User: What surface does the binder cover on this target, a pyridoxamine 5'-phosphate oxidase from Streptomycetaceae?

Advisor: It covers a patch made mostly of beta strands, with both hydrophobic and polar side chains. All structures and binding changes here are computed predictions, not measurements.

User: The target sequence is: MVRSDTPDGDVPDVWPADSRGAEDCTREQSLELLRQTVIGRLIHTDDAMPAVTPSCFTLDSLGEVVVPVPATWRADLMDGEVVGFQTDRFDEQTLQGWTVLIVGRSRLVTDPVKIAGLRHRGPLHWGHRPTSGYLSIHPELVTGQRFGS

The starting minibinder, our first parent, is: MSKKKRKKILEGLSPNFEEVLMLMLAMLFPDPKVQQKIVDQVYKKLEKEAKKNKSGTVSAKEAKNILVDVFKEHGGEHAKKIAKQILKILS

A model of the two together, with the target as the first chain:
């Protein structure tokens, strides 16, 4: 039996990455933060490898995260897959800010009325590239954190 | 761990186990060095668990428990909570 000089049993429950000053947001707070941004990152797999793809998005009236799918992708292969969508805002000088992660199943948008609306008023496209469609992500898990508040 | 050993362990698991693991890592641990540490630790624990089982494989429940435990070890209760919820969504 090895004696220890460390204090008895009082190790703080902190993340290995420094999370001091981090505060959890409610679902409602997280969704409100999400509405303040128009760019995030789709977190998915591509040929069994992790992929993080910057993407514009909108949050529709049903609370779904809607992203355009680049024309080079097989949008049909993403239908029904669990994906993540992450957005954030940080001040580069103070490192104060927030992050929001959405996790849920994606569905290919097939309603022609919704597609027509998305082509006119939906998420922006980088580089004016044509889209092969839209994915709607149901926010099954919503988490948010504020840092340095 | 060799590529062949990973394939044997995976034969007893969901065919998308590696995709799920990579998705969870991308969501929770952006640092590639931390990702690699987690991957190594997950497969080491899967191998150890497989050796305890006569089948030489790991059950889905055992694998989920290992994922949750390793994610908690590296990211605390926050990572544990998210890992459990992602795995529930996939079930």
């Amino acid at each position: 039996m090895v004696r220890s000089d460390t204090p008895d049993g009082d190790v703080p429950d902190v993340w290995p990455a420094d999370s001091r000053g981090a505060e959890d947001c409610t679902r409602e707070q997280s969704l409100e933060l999400l509405r303040q941004t128009v760019i995030g990152r789709l977190i998915h797999t591509d040929d069994a490898m992790p992929a993080v793809t910057p993407s514009c998005f909108t949050l529709d009236s049903l609370g779904e995260v809607v992203v355009p799918v680049p024309a080079t992708w097989r949008a049909d292969l993403m239908d029904g897959e669990v994906v993540g969508f992450q957005t954030d805002r940080f001040d580069e000088q103070t490192l104060q800010g927030w992050t929001v992660l959405i996790v849920g199943r994606s569905r290919l948008v097939t309603d022609p009325v919704k597609i027509a609306g998305l082509r006119h008023r939906g998420p922006l496209h980088w580089g004016h590239r044509p889209t092969s469609g839209y994915l709607s992500i149901h926010p099954e898990l919503v988490t948010g954190q504020r840092f340095g508040s | 761990m060799s590529k062949k050993k990973r394939k044997k362990i995976l034969e007893g698991l969901s065919p998308n186990f590696e995709e799920v693991l990579m998705l969870m890592l991308a969501m929770l641990f952006p640092d590639p060095k931390v990702q690699q540490k987690i991957v190594d630790q997950v497969y080491k624990k899967l191998e150890k668990e497989a050796k305890k089982n006569k089948s030489g494989t790991v059950s889905a429940k055992e694998a989920k428990n290992i994922l949750v435990d390793v994610f908690k070890e590296h990211g605390g209760e926050h990572a544990k909570k998210i890992a459990k919820q992602i795995l529930k969504i996939l079930s």

What happens with leucine in place of Glu73, in the binder's fourth helix?

Advisor: Predicted binding is improved, and this variant becomes the parent. The starting design has no reliable pose. Leu73 makes no lasting contact with the target, so contacts don't explain the gain.

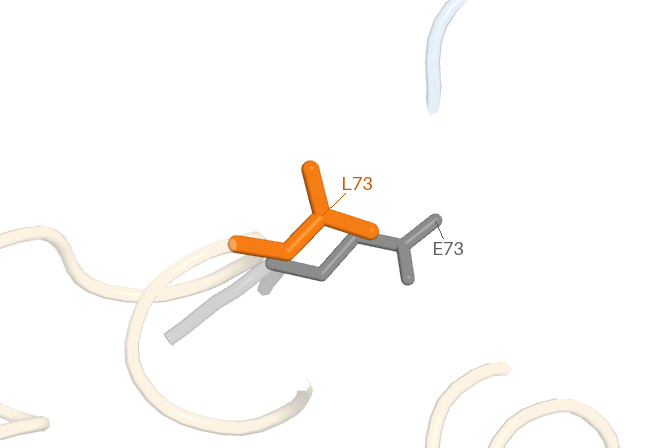
Leucine in place of Glu73, with no target residue near enough to draw; close-ups show old side chains gray, new ones orange and target residues blue. Here and below, any dashes link polar atoms that lie close in one sampled model; the description keeps to bonds found in a majority of the models.

User: And arginine in place of His78, in the fifth helix?

Advisor: The predicted effect is positive, and the edit is kept. Histidine only rests against the target's Gln145. Arginine keeps that packing, hydrogen-bonds to target Thr143 and Gln145, and forms a salt bridge with target Asp24. Its long reach and positive charge probably suit this polar spot.

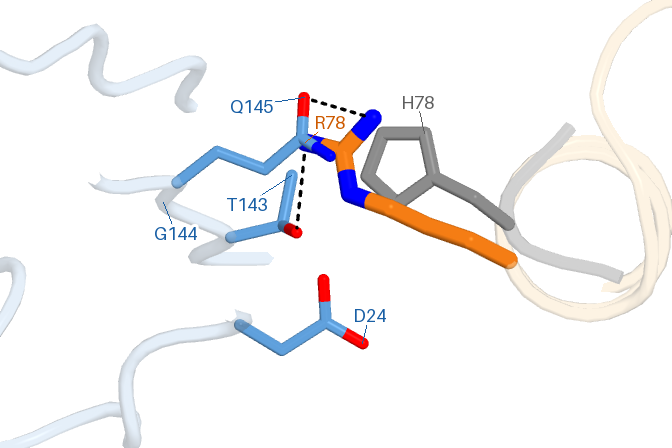
Arginine in place of His78, with target Asp24, Thr143 and Gln145.

User: What about isoleucine in place of Ala26, in the second helix?

Advisor: This variant comes out behind in the prediction and is dropped. Alanine only grazes target Ile43 and Val52, while isoleucine packs against both and Pro50. However, the binder's Met27 trades target Val83 and Val103 for Leu101, so the added bulk may displace a useful neighbour.

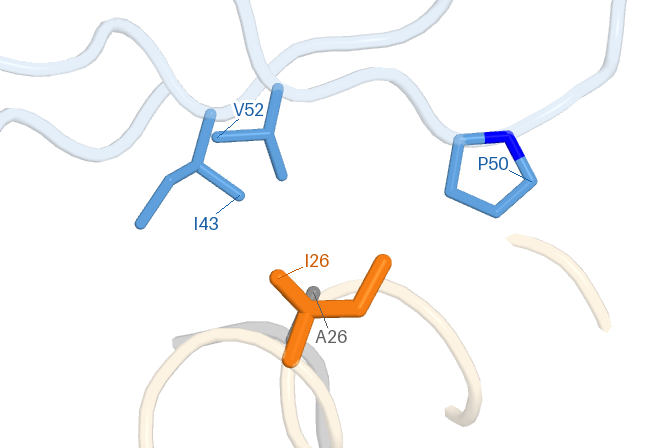
Isoleucine in place of Ala26, with target Ile43, Pro50 and Val52.

User: Glutamine in place of Glu19, in the same helix?

Advisor: Predicted binding is essentially unchanged, so the parent stays. Glutamate hydrogen-bonds to target Thr45, whereas glutamine leans on Ala48 in a target loop. Neither the charge nor that bond seems essential.

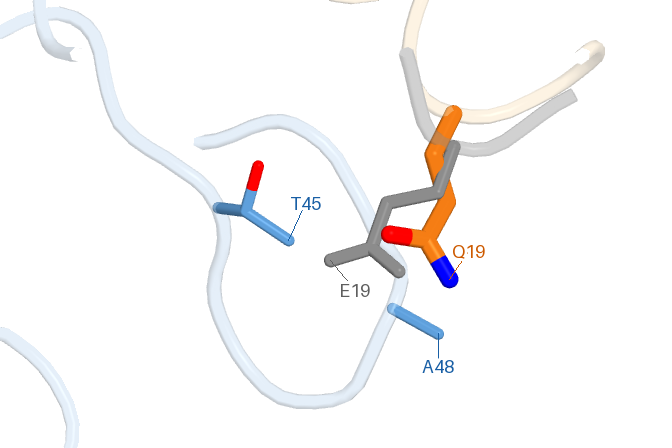
Glutamine in place of Glu19, with target Thr45 and Ala48.

User: And isoleucine in place of Glu19?

Advisor: It is expected to be a much weaker binder and is set aside. The parent's bond to target Thr45 gives way to no dependable pose at all. Since glutamine is tolerated, the position may need a flexible, polar side chain rather than a branched, greasy one.

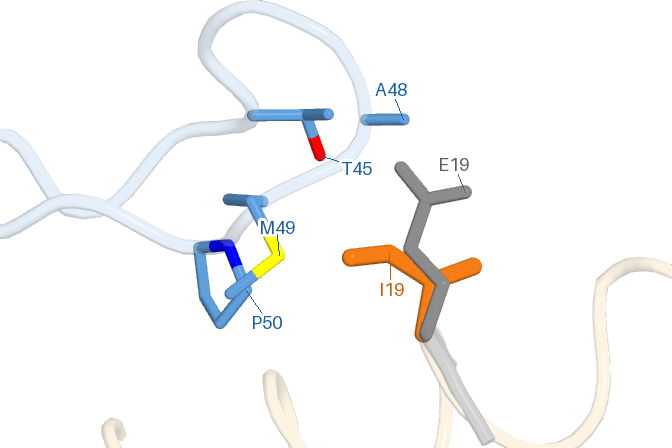
Isoleucine in place of Glu19, laid onto the parent's pose, with target Thr45, Ala48 and Pro50.

User: How does phenylalanine in place of Leu90 fare, near the end of the fifth helix?

Advisor: The variant is predicted to bind more tightly and becomes the parent. Both side chains pack against target Val82. There is no new partner, but the broader ring may cover that valine better.

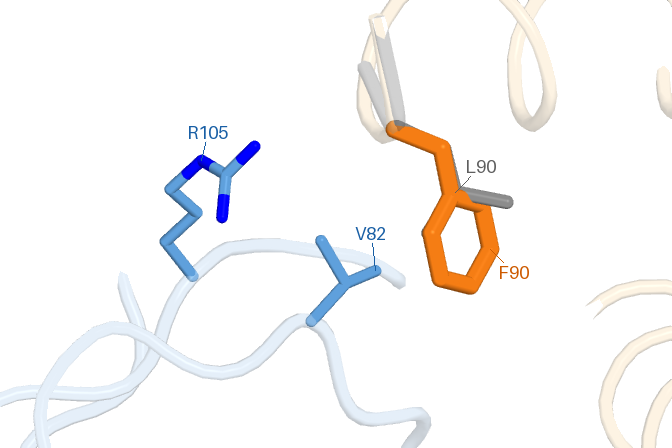
Phenylalanine in place of Leu90, with target Val82 and Arg105.

User: Tryptophan in place of Leu23, in the second helix?

Advisor: Predicted binding is sharply reduced, and leucine stays. Leucine sits against target Ile43 and His44, while the tryptophan variant finds no convincing pose. The double ring is probably too big for the space.

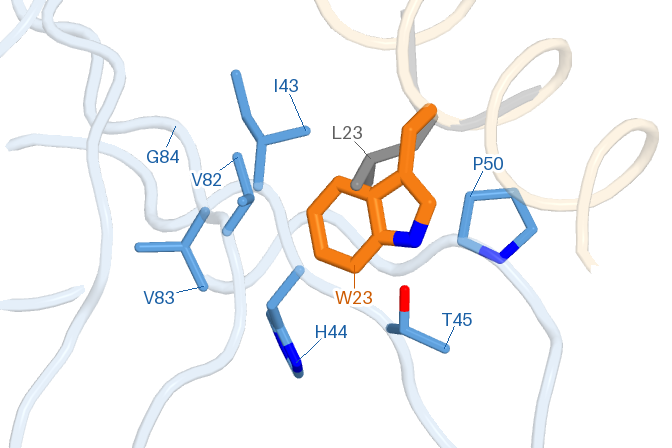
Tryptophan in place of Leu23, laid onto the parent's pose, with target Ile43, His44 and Val83.

User: What does lysine in place of Arg78 do?

Advisor: The predicted effect is strongly negative, so arginine remains. Arginine ties together target Asp24, Thr143 and Gln145, but with lysine the pose becomes uncertain. Charge alone appears insufficient: lysine lacks the flat guanidinium group that can donate hydrogen bonds to several partners across a wide span.

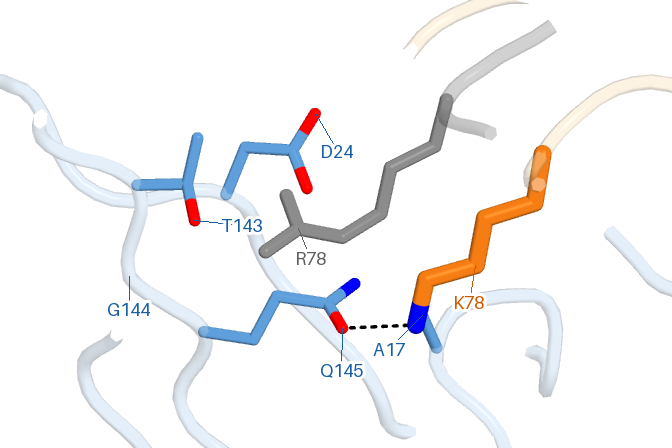
Lysine in place of Arg78, with target Asp24, Thr143 and Gln145.

User: And phenylalanine in place of Leu23?

Advisor: It falls far behind in the prediction and is discarded. As with tryptophan, leucine's packing on target Ile43 and His44 is replaced by no reliable pose. Even a single rigid ring seems to fit poorly.

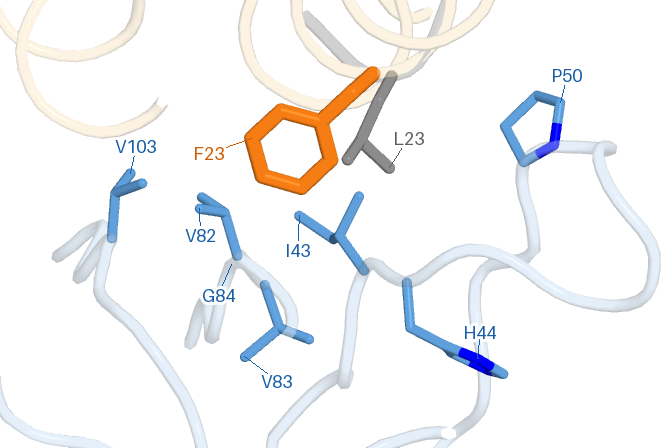
Phenylalanine in place of Leu23, laid onto the parent's pose, with target Ile43, His44 and Val83.

User: What about valine in place of Ile86, in the fifth helix?

Advisor: The variant is predicted to bind far more weakly, so the parent stands. Both residues touch target Val103, but the pose shifts. Binder Leu23 leaves target His44 for Val82 and Val83, and Arg78 loses its salt bridge to target Asp24. Isoleucine's extra carbon may help seat the helix.

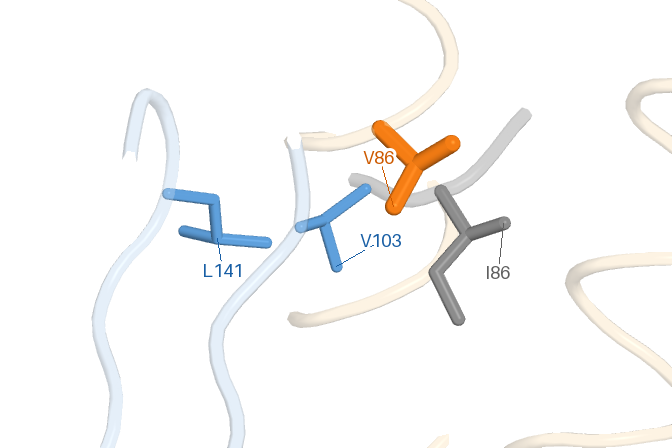
Valine in place of Ile86, with target Val103 and Leu141.

User: Alanine in place of Leu13, in a binder loop?

Advisor: This one comes out ahead in the prediction and is the new parent. Neither residue touches the target consistently. The pose shifts, so the effect may be indirect, but the contacts offer no explanation.

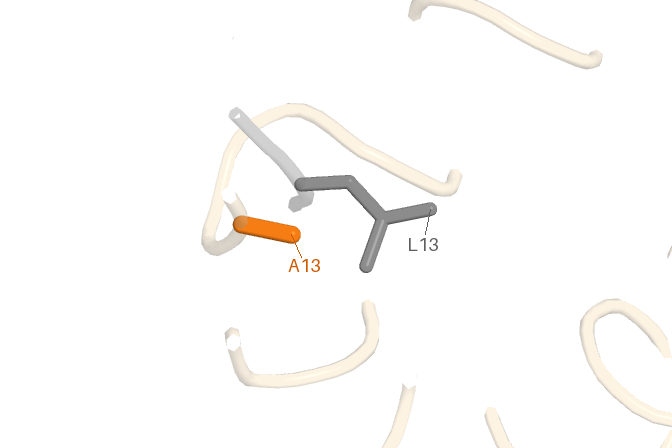
Alanine in place of Leu13, with no target residue near enough to draw.

User: On this parent, what happens with valine in place of Ile86?

Advisor: Predicted binding is again greatly reduced, and isoleucine stays. Ile86 now packs on target Val103 and Leu141, while valine reaches only Val103. The binder moves, Arg78 loses target Asp24 and Thr143, and binder Glu19 nears the like-charged Glu81 of the target. Side-chain length seems to matter in both parents.

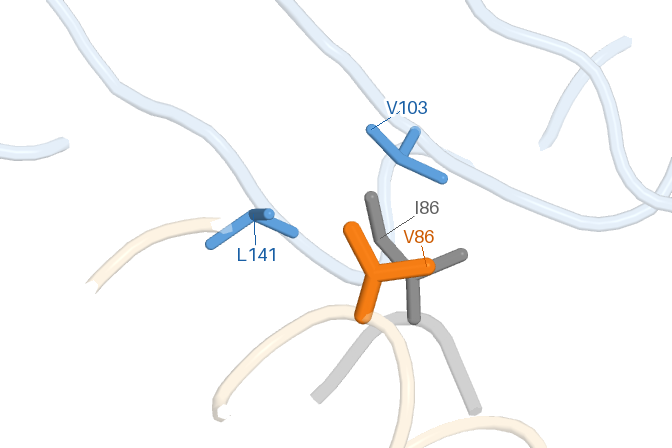
Valine in place of Ile86 in the Ala13 parent, with target Val103 and Leu141.

User: Tyrosine in place of Arg78?

Advisor: A much weaker binder is expected, and the edit is dropped. Tyrosine still packs against and hydrogen-bonds to target Gln145, but loses the links to Asp24 and Thr143. The pose shifts, and binder Ile82 also leaves target Thr143. A neutral ring cannot form the salt bridge, which likely contributes to the loss.

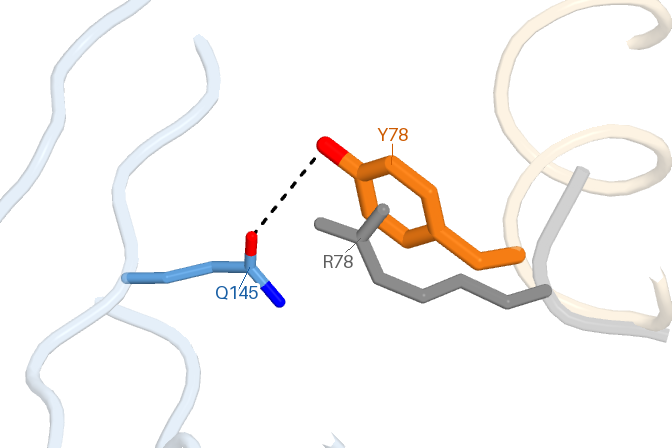
Tyrosine in place of Arg78, the parent laid onto the variant's pose, with target Gln145.

User: How about valine in place of Leu23?

Advisor: The predicted effect is strongly negative, so leucine is retained. Valine keeps target Ile43 but swaps His44 for Val83, and in the shifted pose Arg78 loses target Asp24 and Thr143. With both aromatic variants also far behind, this spot appears to select for leucine's size and shape.

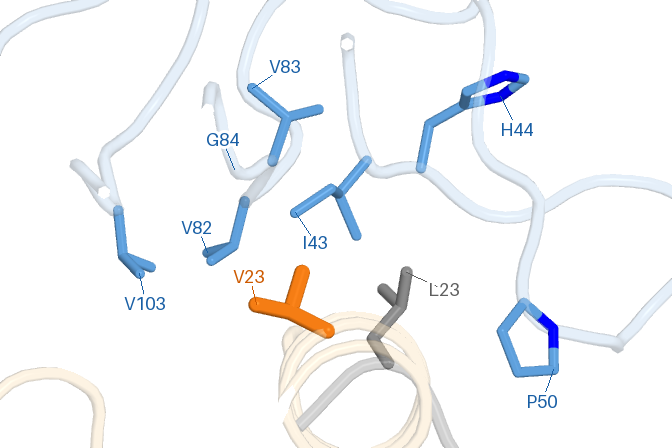
Valine in place of Leu23, with target Ile43, His44 and Val83.

User: And valine in place of Ile89, in the fifth helix?

Advisor: It lands far behind in the prediction and is not kept. Isoleucine packs against target Val82, Val103 and Glu140, and its backbone hydrogen-bonds to target Arg105. Valine touches only target Leu141, and the binder shifts. The shorter side chain probably cannot span the same patch.

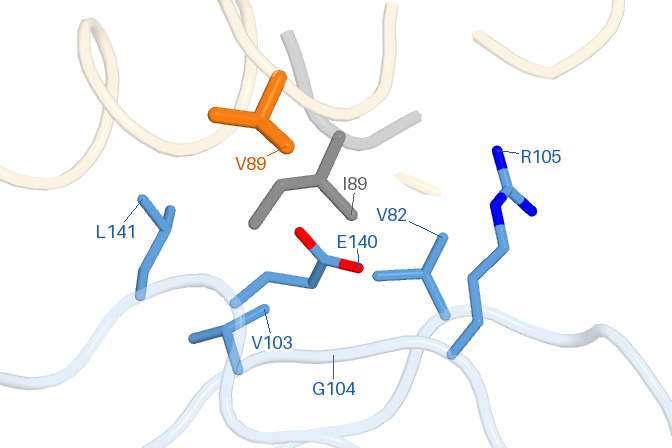
Valine in place of Ile89, with target Val82, Val103, Arg105, Glu140 and Leu141.

User: What about serine in place of Phe90?

Advisor: The variant is predicted to bind much more weakly, so phenylalanine stays. Serine keeps the backbone hydrogen bond to target Arg105 but loses the packing on target Val82. The pose changes, and binder Ile86 leaves target Leu141. Together with the leucine result, this suggests that hydrophobic bulk matters here.

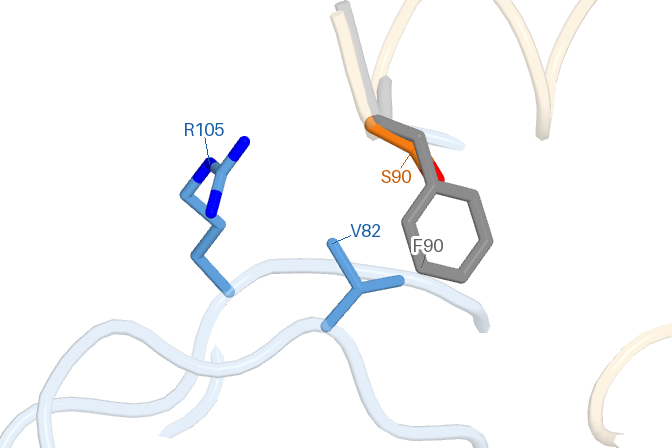
Serine in place of Phe90, with target Val82 and Arg105.

User: Which design is best overall?

Advisor: The one carrying Ala13, Leu73, Arg78 and Phe90. It is predicted to bind far more tightly than the start, with a confidently modelled interface.

Its sequence is: MSKKKRKKILEGASPNFEEVLMLMLAMLFPDPKVQQKIVDQVYKKLEKEAKKNKSGTVSAKEAKNILVDVFKLHGGERAKKIAKQILKIFS

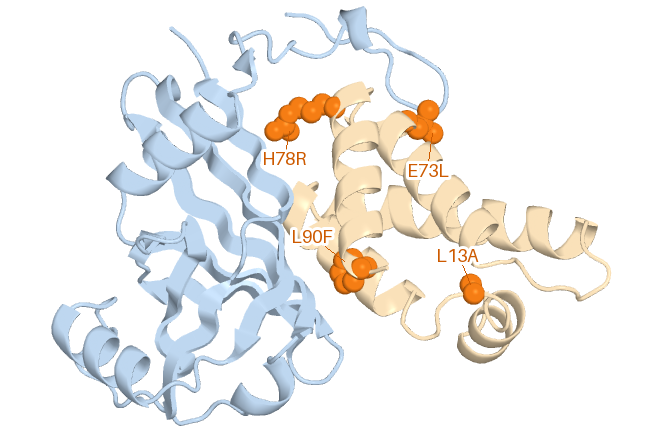
The final complex, target pale blue and binder pale orange, with side chains that differ from the start as orange spheres.

User: So what does this target want from a binder?

Advisor: The predictions favor two helices laying hydrophobic side chains across its strands, with a polar anchor alongside. In the binder's second helix, Leu23 fits against target Ile43 and His44, flanked by Met22 and Met27, which are untested. Position 26 does better small, and position 19 polar.

In the fifth helix, the predictions favor isoleucine at 86 and 89 and phenylalanine at 90, together covering target Val82, Val103 and Leu141. Position 78 wants arginine, joining target Asp24, Thr143 and Gln145. Ala13 and Leu73 help without steady contact.

They disfavor rings or valine at 23, isoleucine at 19 or 26, shortening 86 or 89, serine at 90, and replacing Arg78, even with lysine.